# A minibinder against a Legionella coiled-coil protein

The surface this binder covers is built from helices of a Legionella coiled-coil protein. One end is largely hydrophobic, with leucines and a phenylalanine around a glycine, while the other is crowded with acidic side chains and a pair of lysines. The structures here, and every effect on binding, are inferred by computation and have not been observed in an experiment.

The target sequence: MPLFTWGTLHEIGVVLSGWELNNLIKLNITLGSHFLNLENRLIAAEDEMQLLKQSNAQALTPEEQKRLEELKRTINNIDSEKKRCVPELNLISRLIETKKNQEQYWENLNLKKESQFNPGAGG

The starting binder, 93 residues long: SEEARRKAEEVVGLVKEAAKQGVPEHDIMSFKVAFQLSNDAEQIKKIIKRVIRKYTPKNVPKYEDLVKDGLLTAKNLKKVLKAGIKFYDKLQQ

Modelled complex:
């Protein structure tokens, strides 16, 4: 389930560009945690599917075949959800990086200015 | 820190190489998010094993030895992912 289903990625990006860095970081943790949960569910589903295939030198029973098809559908659904999350995670990461770079740029200018005016401090 | 910066640069390099080899972005994103948010080495190992199994299934036992060393570093991840991607690329040709 994508986080931003009510607006376009551009519209969401405009709104989020006004957010403070700490709030963007909190949002990234929320989106990322959801994505990791999808990954954990995918690992579990693929592990079960592997066990079904490895435990049967013979043909699968009808019950096992039904379970295998359910797992394939689950895996496909999770893959689709992960694909929908990718643009949102990329957007948030870019916004966070931009805000961090802006803050570092101004801090570096301030430190350079202080060093130039206090040469006797030896520092 | 300087080690964290070096590790991040190596992860970026692995991500770019995986994209060049055709690994889908949503599976590459699993590594990115895990390295960013997770301190759980077992989760990272499981993600590596899943991606290798999906894209290089014949090589899973071989690459598990690298993961079993108990030390997950960007260097070990790079070796496993590069080898798996190259092998997957050969299977697609």
């Amino acid at each position: 389930m994508p986080l931003f289903t009510w607006g376009t990625l551009h519209e969401i990006g405009v709104v989020l560009s006004g957010w403070e860095l700490n709030n963007l970081i909190k949002l990234n943790i929320t989106l990322g945690s959801h994505f990791l949960n999808l990954e954990n569910r995918l690992i579990a589903a693929e592990d079960e599917m592997q066990l079904l295939k490895q435990s049967n030198a013979q043909a699968l029973t009808p019950e096992e075949q039904k379970r295998l098809e359910e797992l394939k559908r689950t895996i496909n659904n999770i893959d689709s959800e992960k694909k929908r999350c990718v643009p949102e995670l990329n957007l948030i990461s870019r916004l966070i990086e931009t805000k961090k770079n802006q803050e570092q740029y101004w801090e570096n200018l301030n430190l350079k200015k202080e060093s130039q005016f206090n040469p006797g401090a030896g520092g | 820190s300087e080690e964290a910066r070096r590790k991040a640069e190596e992860v970026v390099g692995l991500v770019k190489e995986a994209a060049k080899q055709g690994v889908p972005e949503h599976d590459i994103m699993s590594f990115k998010v895990a390295f960013q948010l997770s301190n759980d080495a077992e989760q990272i190992k499981k993600i590596i094993k899943r991606v290798i199994r999906k894209y290089t299934p014949k090589n899973v036992p071989k690459y598990e030895d690298l993961v079993k060393d108990g030390l997950l570093t960007a260097k070990n991840l790079k070796k496993v992912l590069k080898a798996g991607i190259k092998f997957y690329d050969k299977l697609q040709q």

The binder engages through its second and third helices. From helix 2, Met29, Val33 and Leu37 cover the hydrophobic patch around the target's Gly32, Phe35 and Leu36, while Asp27 and Ser30 bond to the target's Lys82. Helix 3 presents Arg50, Arg53 and Lys54 to the acidic region. Each candidate carries one or two swaps in the binder and is compared with the reference, the best design up to that point.

## 1. Ala34Leu

The Ala34Leu variant looks, in the prediction, like a far worse binder than the starting design. Ala34, in helix 2, only grazes the target's Leu36, and with leucine in its place the binder has no reliable placement on the target. Leucine beside leucine sounds comfortable, but there may be room here for little more than a methyl group. The starting design remains the reference.

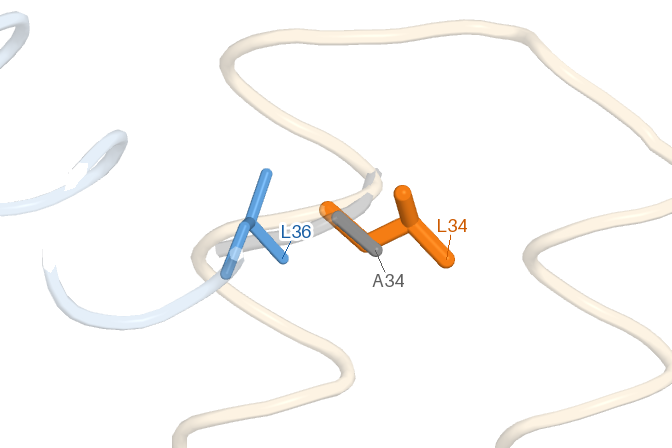
Ala34Leu beside the target's Leu36, with the old side chain in gray, the new one in orange and the target in blue. Only one of the repeated predictions is pictured each time, with dashes for its possible hydrogen bonds; the text follows the consensus of the predictions, so the two can differ.

## 2. Pro24Lys

For predicted binding to the target, Pro24Lys is beneficial. The position lies in the loop just before helix 2, and neither proline nor lysine keeps a steady contact with the target. Two residues along, however, the binder's His26 gains a hydrogen bond to the target's Asp79. Releasing the proline's backbone constraint may let the start of the helix settle differently, and an extra positive charge may suit the acidic surface, though both explanations are indirect. Lys24 is carried forward in the new reference.

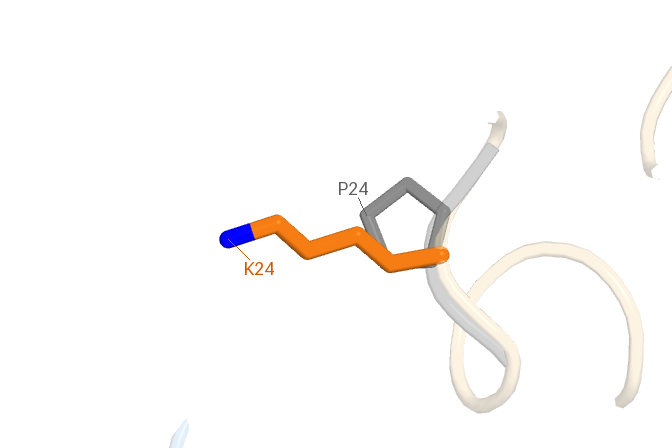
Pro24Lys, with no target residue near enough to be drawn.

## 3. Ser38Glu and Ile47Ala

Here Ser38Glu and Ile47Ala are modeled together, and they appear to impair binding severely. In the reference, the loop residue Ser38 brushes the target's Leu36, and Ile47 of helix 3 rests against the target's Glu39. The candidate cannot be placed with any confidence. Alanine gives up most of the isoleucine's packing surface, and glutamate brings charge toward a hydrophobic residue, so either could be responsible. Both swaps are dropped.

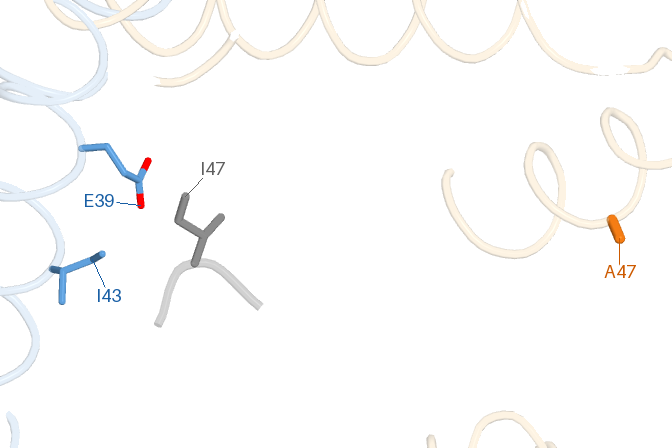
Ile47Ala laid onto the reference pose, with the target's Glu39 and Ile43.

## 4. Glu25Asn and Phe35Tyr

The variant with Glu25Asn and Phe35Tyr is predicted to be a better binder than the reference. Both sit in helix 2. Glu25 lies against the target's Val86 and hydrogen-bonds to its Asn90, whereas the shorter asparagine only just reaches Val86. The binder's position 35 has no steady target contact with either ring.

The charged contacts rearrange as well. The binder's Arg53 gains a salt bridge to the target's Glu46, and the binder's Asp27 no longer sits close to the like-charged Glu39. Against that, the bridges from Arg50 to the target's Glu39 and from Lys54 to its Asp79 disappear. Shedding an acid near an acidic surface might help, but this candidate cannot divide the credit between the swaps. Both enter the reference.

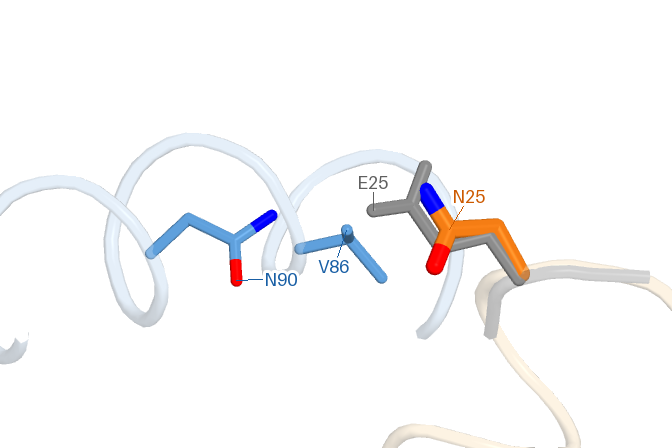
Glu25Asn with the target's Val86 and Asn90.

## 5. Ser30Phe and Arg53Lys

For binding to the target, Ser30Phe with Arg53Lys is computed to be very harmful. Ser30, in helix 2, tucks against the target's Glu39 and hydrogen-bonds to both it and Lys82. Arg53, in helix 3, bridges the target's Glu46 and Asp47. No dependable complex emerges once they are replaced. Phenylalanine puts a large ring with no hydroxyl into a tight polar site, and lysine is less suited than arginine to spanning two carboxylates. Either could matter, and neither is kept.

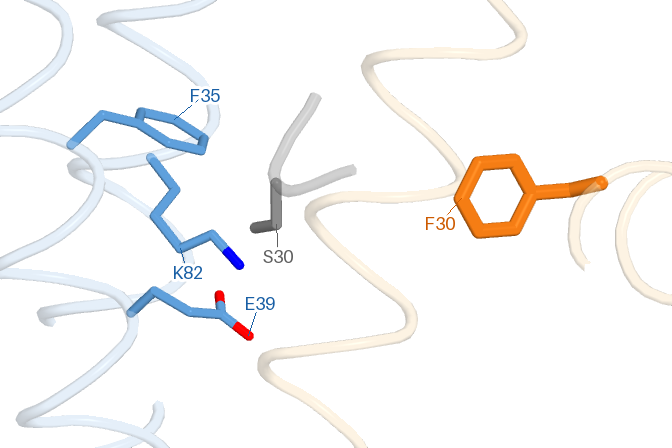
Ser30Phe laid onto the reference pose, among the target's Phe35, Glu39 and Lys82.

## 6. Asp27Asn and Arg50Asn

This model combines Asp27Asn with Arg50Asn, and the pair appears to weaken binding greatly. Asp27, in helix 2, forms a salt bridge with the target's Lys82, although it also lies near the target's Asp79. Arg50, in helix 3, stretches across the target's Leu42, Ile43 and Glu46 and bridges Glu46 and Asp79, despite the nearby positive charge of Lys82. With both neutralized, the binder's position becomes uncertain. The lost salt bridges probably outweigh any relief from repulsion, and the reference stands.

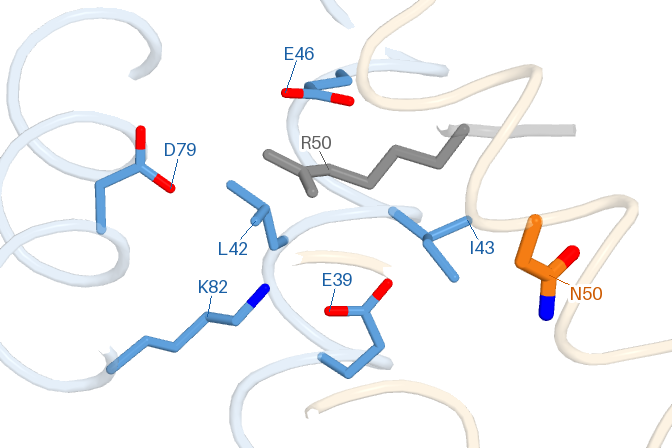
Arg50Asn laid onto the reference pose, with target residues including Leu42, Ile43, Glu46 and Asp79.

## 7. Lys32Tyr

The Lys32Tyr variant is expected to bind far worse than the reference. Lys32, in helix 2, makes only glancing contact with the target's Asn90, yet the tyrosine version finds no convincing binding position. So slight a contact does not explain so large a loss. The ring's bulk or the missing charge may be involved, and lysine stays.

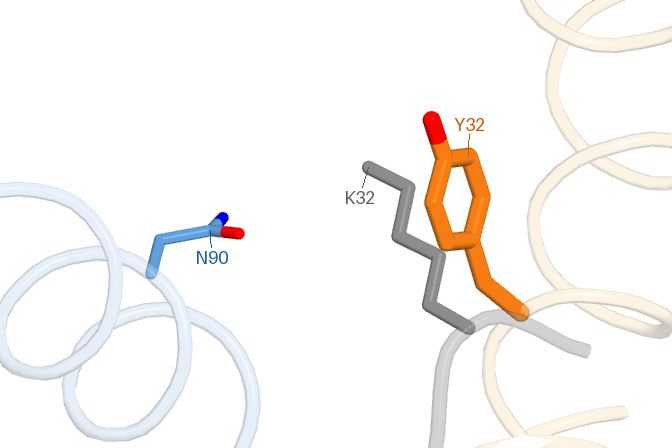
Lys32Tyr laid onto the reference pose, near the target's Asn90.

## 8. Gln36Asn

For predicted binding, Gln36Asn is essentially inconsequential. In the reference, Gln36 of helix 2 just skims the target's Asn28 and Ser93. Asparagine keeps the amide but is one methylene shorter, and it makes no lasting contact. These peripheral touches seem to contribute little, and the reference keeps its glutamine.

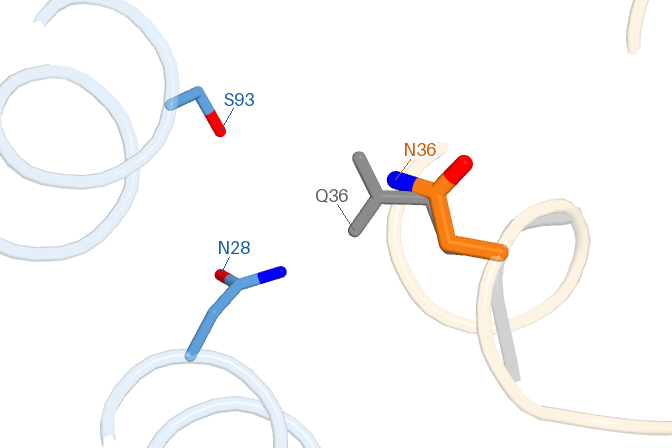
Gln36Asn with the target's Asn28 and Ser93.

## 9. Arg50Val

Arg50Val is modeled on its own, and it appears to impair binding drastically. The binder loses any well-defined position on the target. Valine is hydrophobic, but it is probably too short to cover the target's Leu42 and Ile43 as the arginine does, and it has no charge to offer Glu46 or Asp79. Replacing this one residue is enough to undo the predicted complex, so Arg50 is retained.

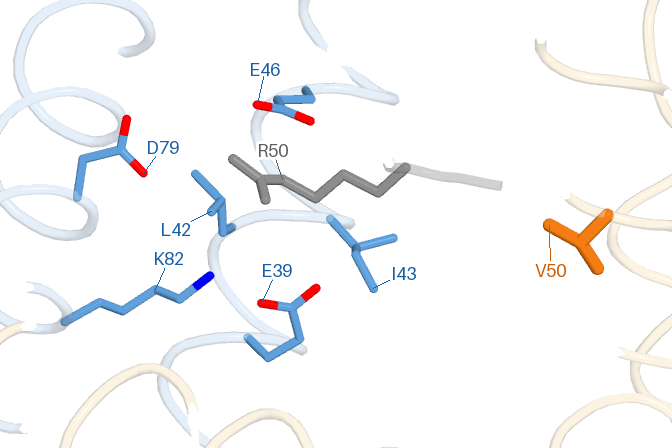
Arg50Val laid onto the reference pose, facing target residues including Leu42, Ile43, Glu46 and Asp79.

## 10. Val33Leu

The Val33Leu variant looks, by computation, like neither a better nor a worse binder than the reference. Val33, in helix 2, sits over the target's Gly32, between Phe35 and Leu36. Leucine keeps those contacts and extends to the target's Leu89. Nearby, the binder's Gln36 picks up a hydrogen bond to the target's Asn28, and its Leu37 meets the target's Leu36. The patch seems to accept a slightly larger aliphatic residue, but the added contacts bring no clear gain, and valine stays.

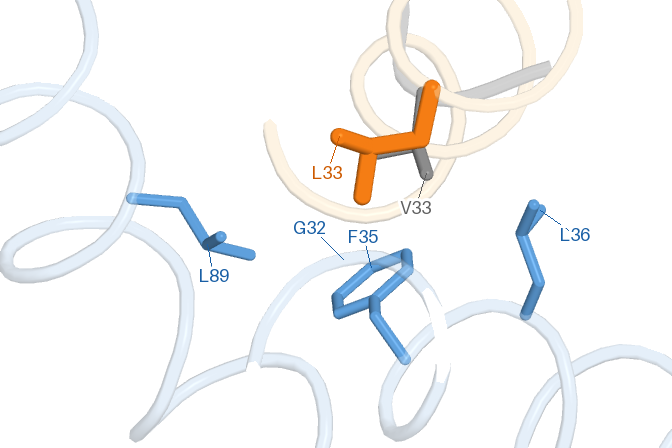
Val33Leu against the target's Gly32, Phe35, Leu36 and Leu89.

## 11. Arg50Lys

For predicted binding to the target, Arg50Lys is highly damaging. Lysine preserves the charge, yet it only leans against the target's Glu39, giving up the bridges to Glu46 and Asp79 and the packing over Leu42 and Ile43. The binder shifts on the target. Its Ser30 loses both the packing against Glu39 and the hydrogen bond to Lys82, and moving its Asp27 away from the target's Asp79 does not compensate.

Taken with the valine result, this suggests that the site needs arginine's reach and its broad guanidinium group, which can engage two acids at once. The swap is discarded.

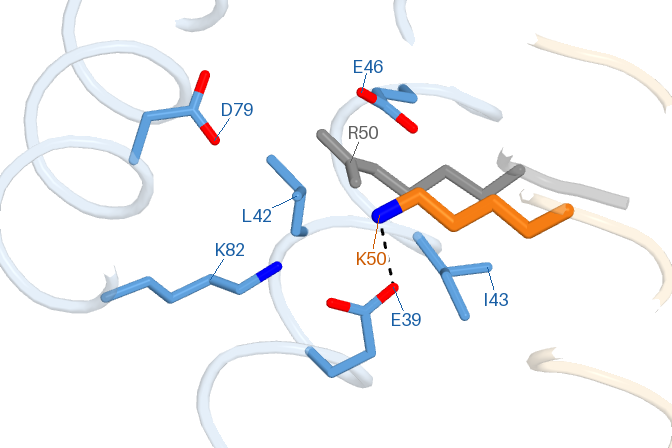
Arg50Lys among the target's Glu39, Leu42, Ile43, Glu46, Asp79 and Lys82.

## 12. Val33Trp and Ile47Met

The candidate modeled here carries Val33Trp and Ile47Met, which together appear to reduce binding sharply. No trustworthy arrangement replaces the one in which Val33 covers the target's Gly32, Phe35 and Leu36 and Ile47 rests on its Glu39. A patch that accommodates leucine may still be too tight for tryptophan, and flexible methionine may pack less firmly than branched isoleucine. The effects cannot be separated, and neither swap survives.

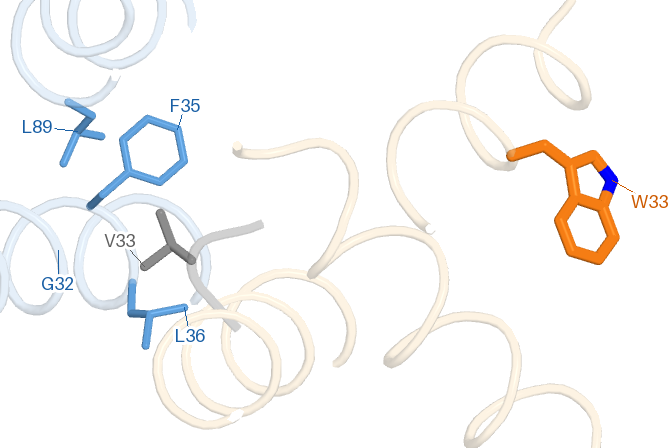
Val33Trp laid onto the reference pose, with the target's Gly32, Phe35, Leu36 and Leu89.

## 13. Asn25Glu and Pro61Ser

The variant with Asn25Glu and Pro61Ser is predicted to bind about as well as the reference. Restoring glutamate brings back the packing against the target's Val86 and the hydrogen bond to Asn90, and the binder's Arg50 regains its bridge to the target's Glu39. Position 61, in helix 4, stays clear of the target as either residue.

Since glutamate returns without apparent cost, Phe35Tyr may account for the gain in candidate 4, although the accompanying Pro61Ser leaves that unproven. The reference keeps Asn25 and Pro61.

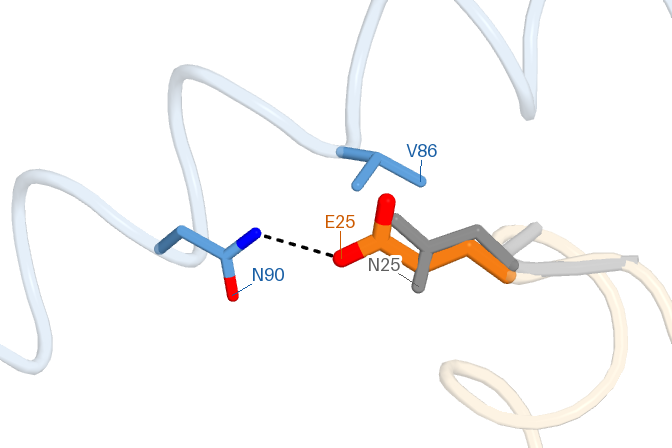
Asn25Glu with the target's Val86 and Asn90.

## 14. Asn76Glu

For binding to the target, Asn76Glu is computed to make little difference. The position is in helix 5, and neither side chain has a persistent contact with the target. An added negative charge seems to be tolerated away from the interface, but it earns no place in the reference.

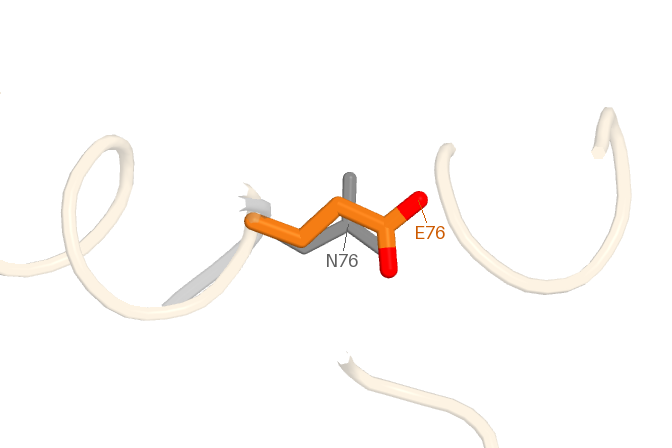
Asn76Glu, with no target residue within drawing range.

## 15. Ile47His

In this model the only swap is Ile47His, and it appears to impair binding profoundly. Ile47 lies against the target's Glu39, the same residue that the binder's Ser30 holds by a hydrogen bond. Histidine might seem a reasonable partner for a glutamate, but the variant has no credible docked position. The isoleucine probably supplies a snug nonpolar fit along the glutamate's side chain that a flat, polar ring cannot reproduce. Ile47 remains.

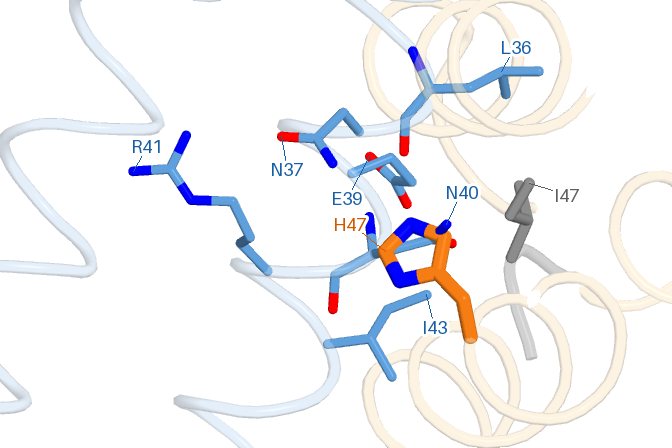
Ile47His laid onto the reference pose, with target residues including Leu36, Glu39, Asn40 and Ile43.

## 16. Asp27Thr and Ile47Val

The variant with Asp27Thr and Ile47Val looks like a much worse binder than the reference in the prediction. Threonine cannot form Asp27's salt bridge with the target's Lys82, and valine trims a methyl group from the side chain that meets the target's Glu39. The binder's placement is again unresolved. Either change could be the cause, so this does not establish that valine alone is too small. Neither is adopted.

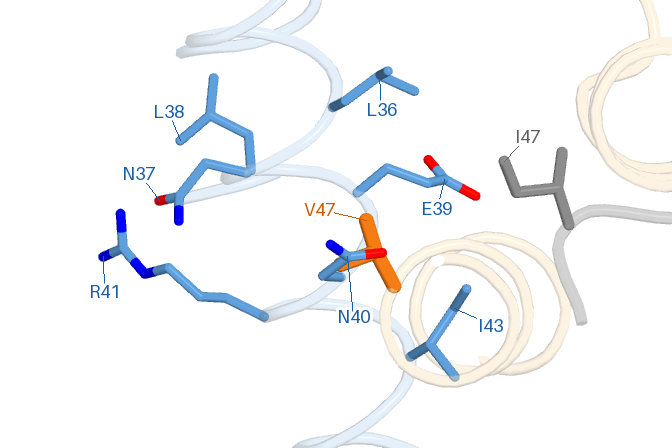
Ile47Val laid onto the reference pose, with target residues including Leu36, Glu39, Asn40 and Ile43.

## The resulting design

The best design is candidate 4, carrying Pro24Lys, Glu25Asn and Phe35Tyr. It is predicted to bind far better than the starting design, and its interface is modeled with confidence.

The final sequence: SEEARRKAEEVVGLVKEAAKQGVKNHDIMSFKVAYQLSNDAEQIKKIIKRVIRKYTPKNVPKYEDLVKDGLLTAKNLKKVLKAGIKFYDKLQQ

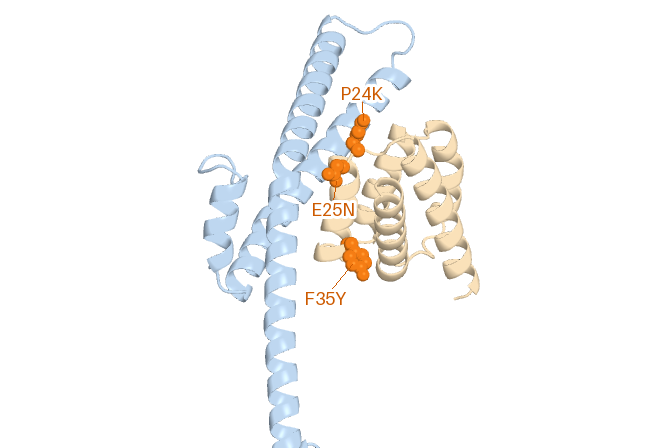
The whole final complex, with the target in pale blue, the binder in pale orange and the side chains that differ from the start as orange spheres.

## What this target wants from a binder

The predictions favor moderately sized nonpolar side chains over the hydrophobic patch. Binder position 33 takes valine or leucine over the target's Gly32, Phe35 and Leu36. It is flanked by Met29, against the target's Phe35, Val86 and Leu89, and by Leu37, against its Ile29 and Gly32, though neither of these is varied here.

At the charged end, the clearest preferences are for arginine at binder position 50, reaching the target's Glu46 and Asp79, and isoleucine at 47, against its Glu39. The binder's Asp27 and Ser30 hold the target's Lys82, and its Arg53 pairs with Glu46 and Asp47. These three seem worth keeping, although each is changed only alongside another swap. His26, Gln43 and Lys46 complete the binder's modeled interface.

The predictions argue against lysine or valine at binder position 50, histidine at 47, leucine at 34 and tyrosine at 32, and less conclusively against large rings at 30 and 33. The computed gains come from the margins, with lysine at 24 and the pairing of Asn25 with Tyr35, while the side chains that carry the interface stay as they are.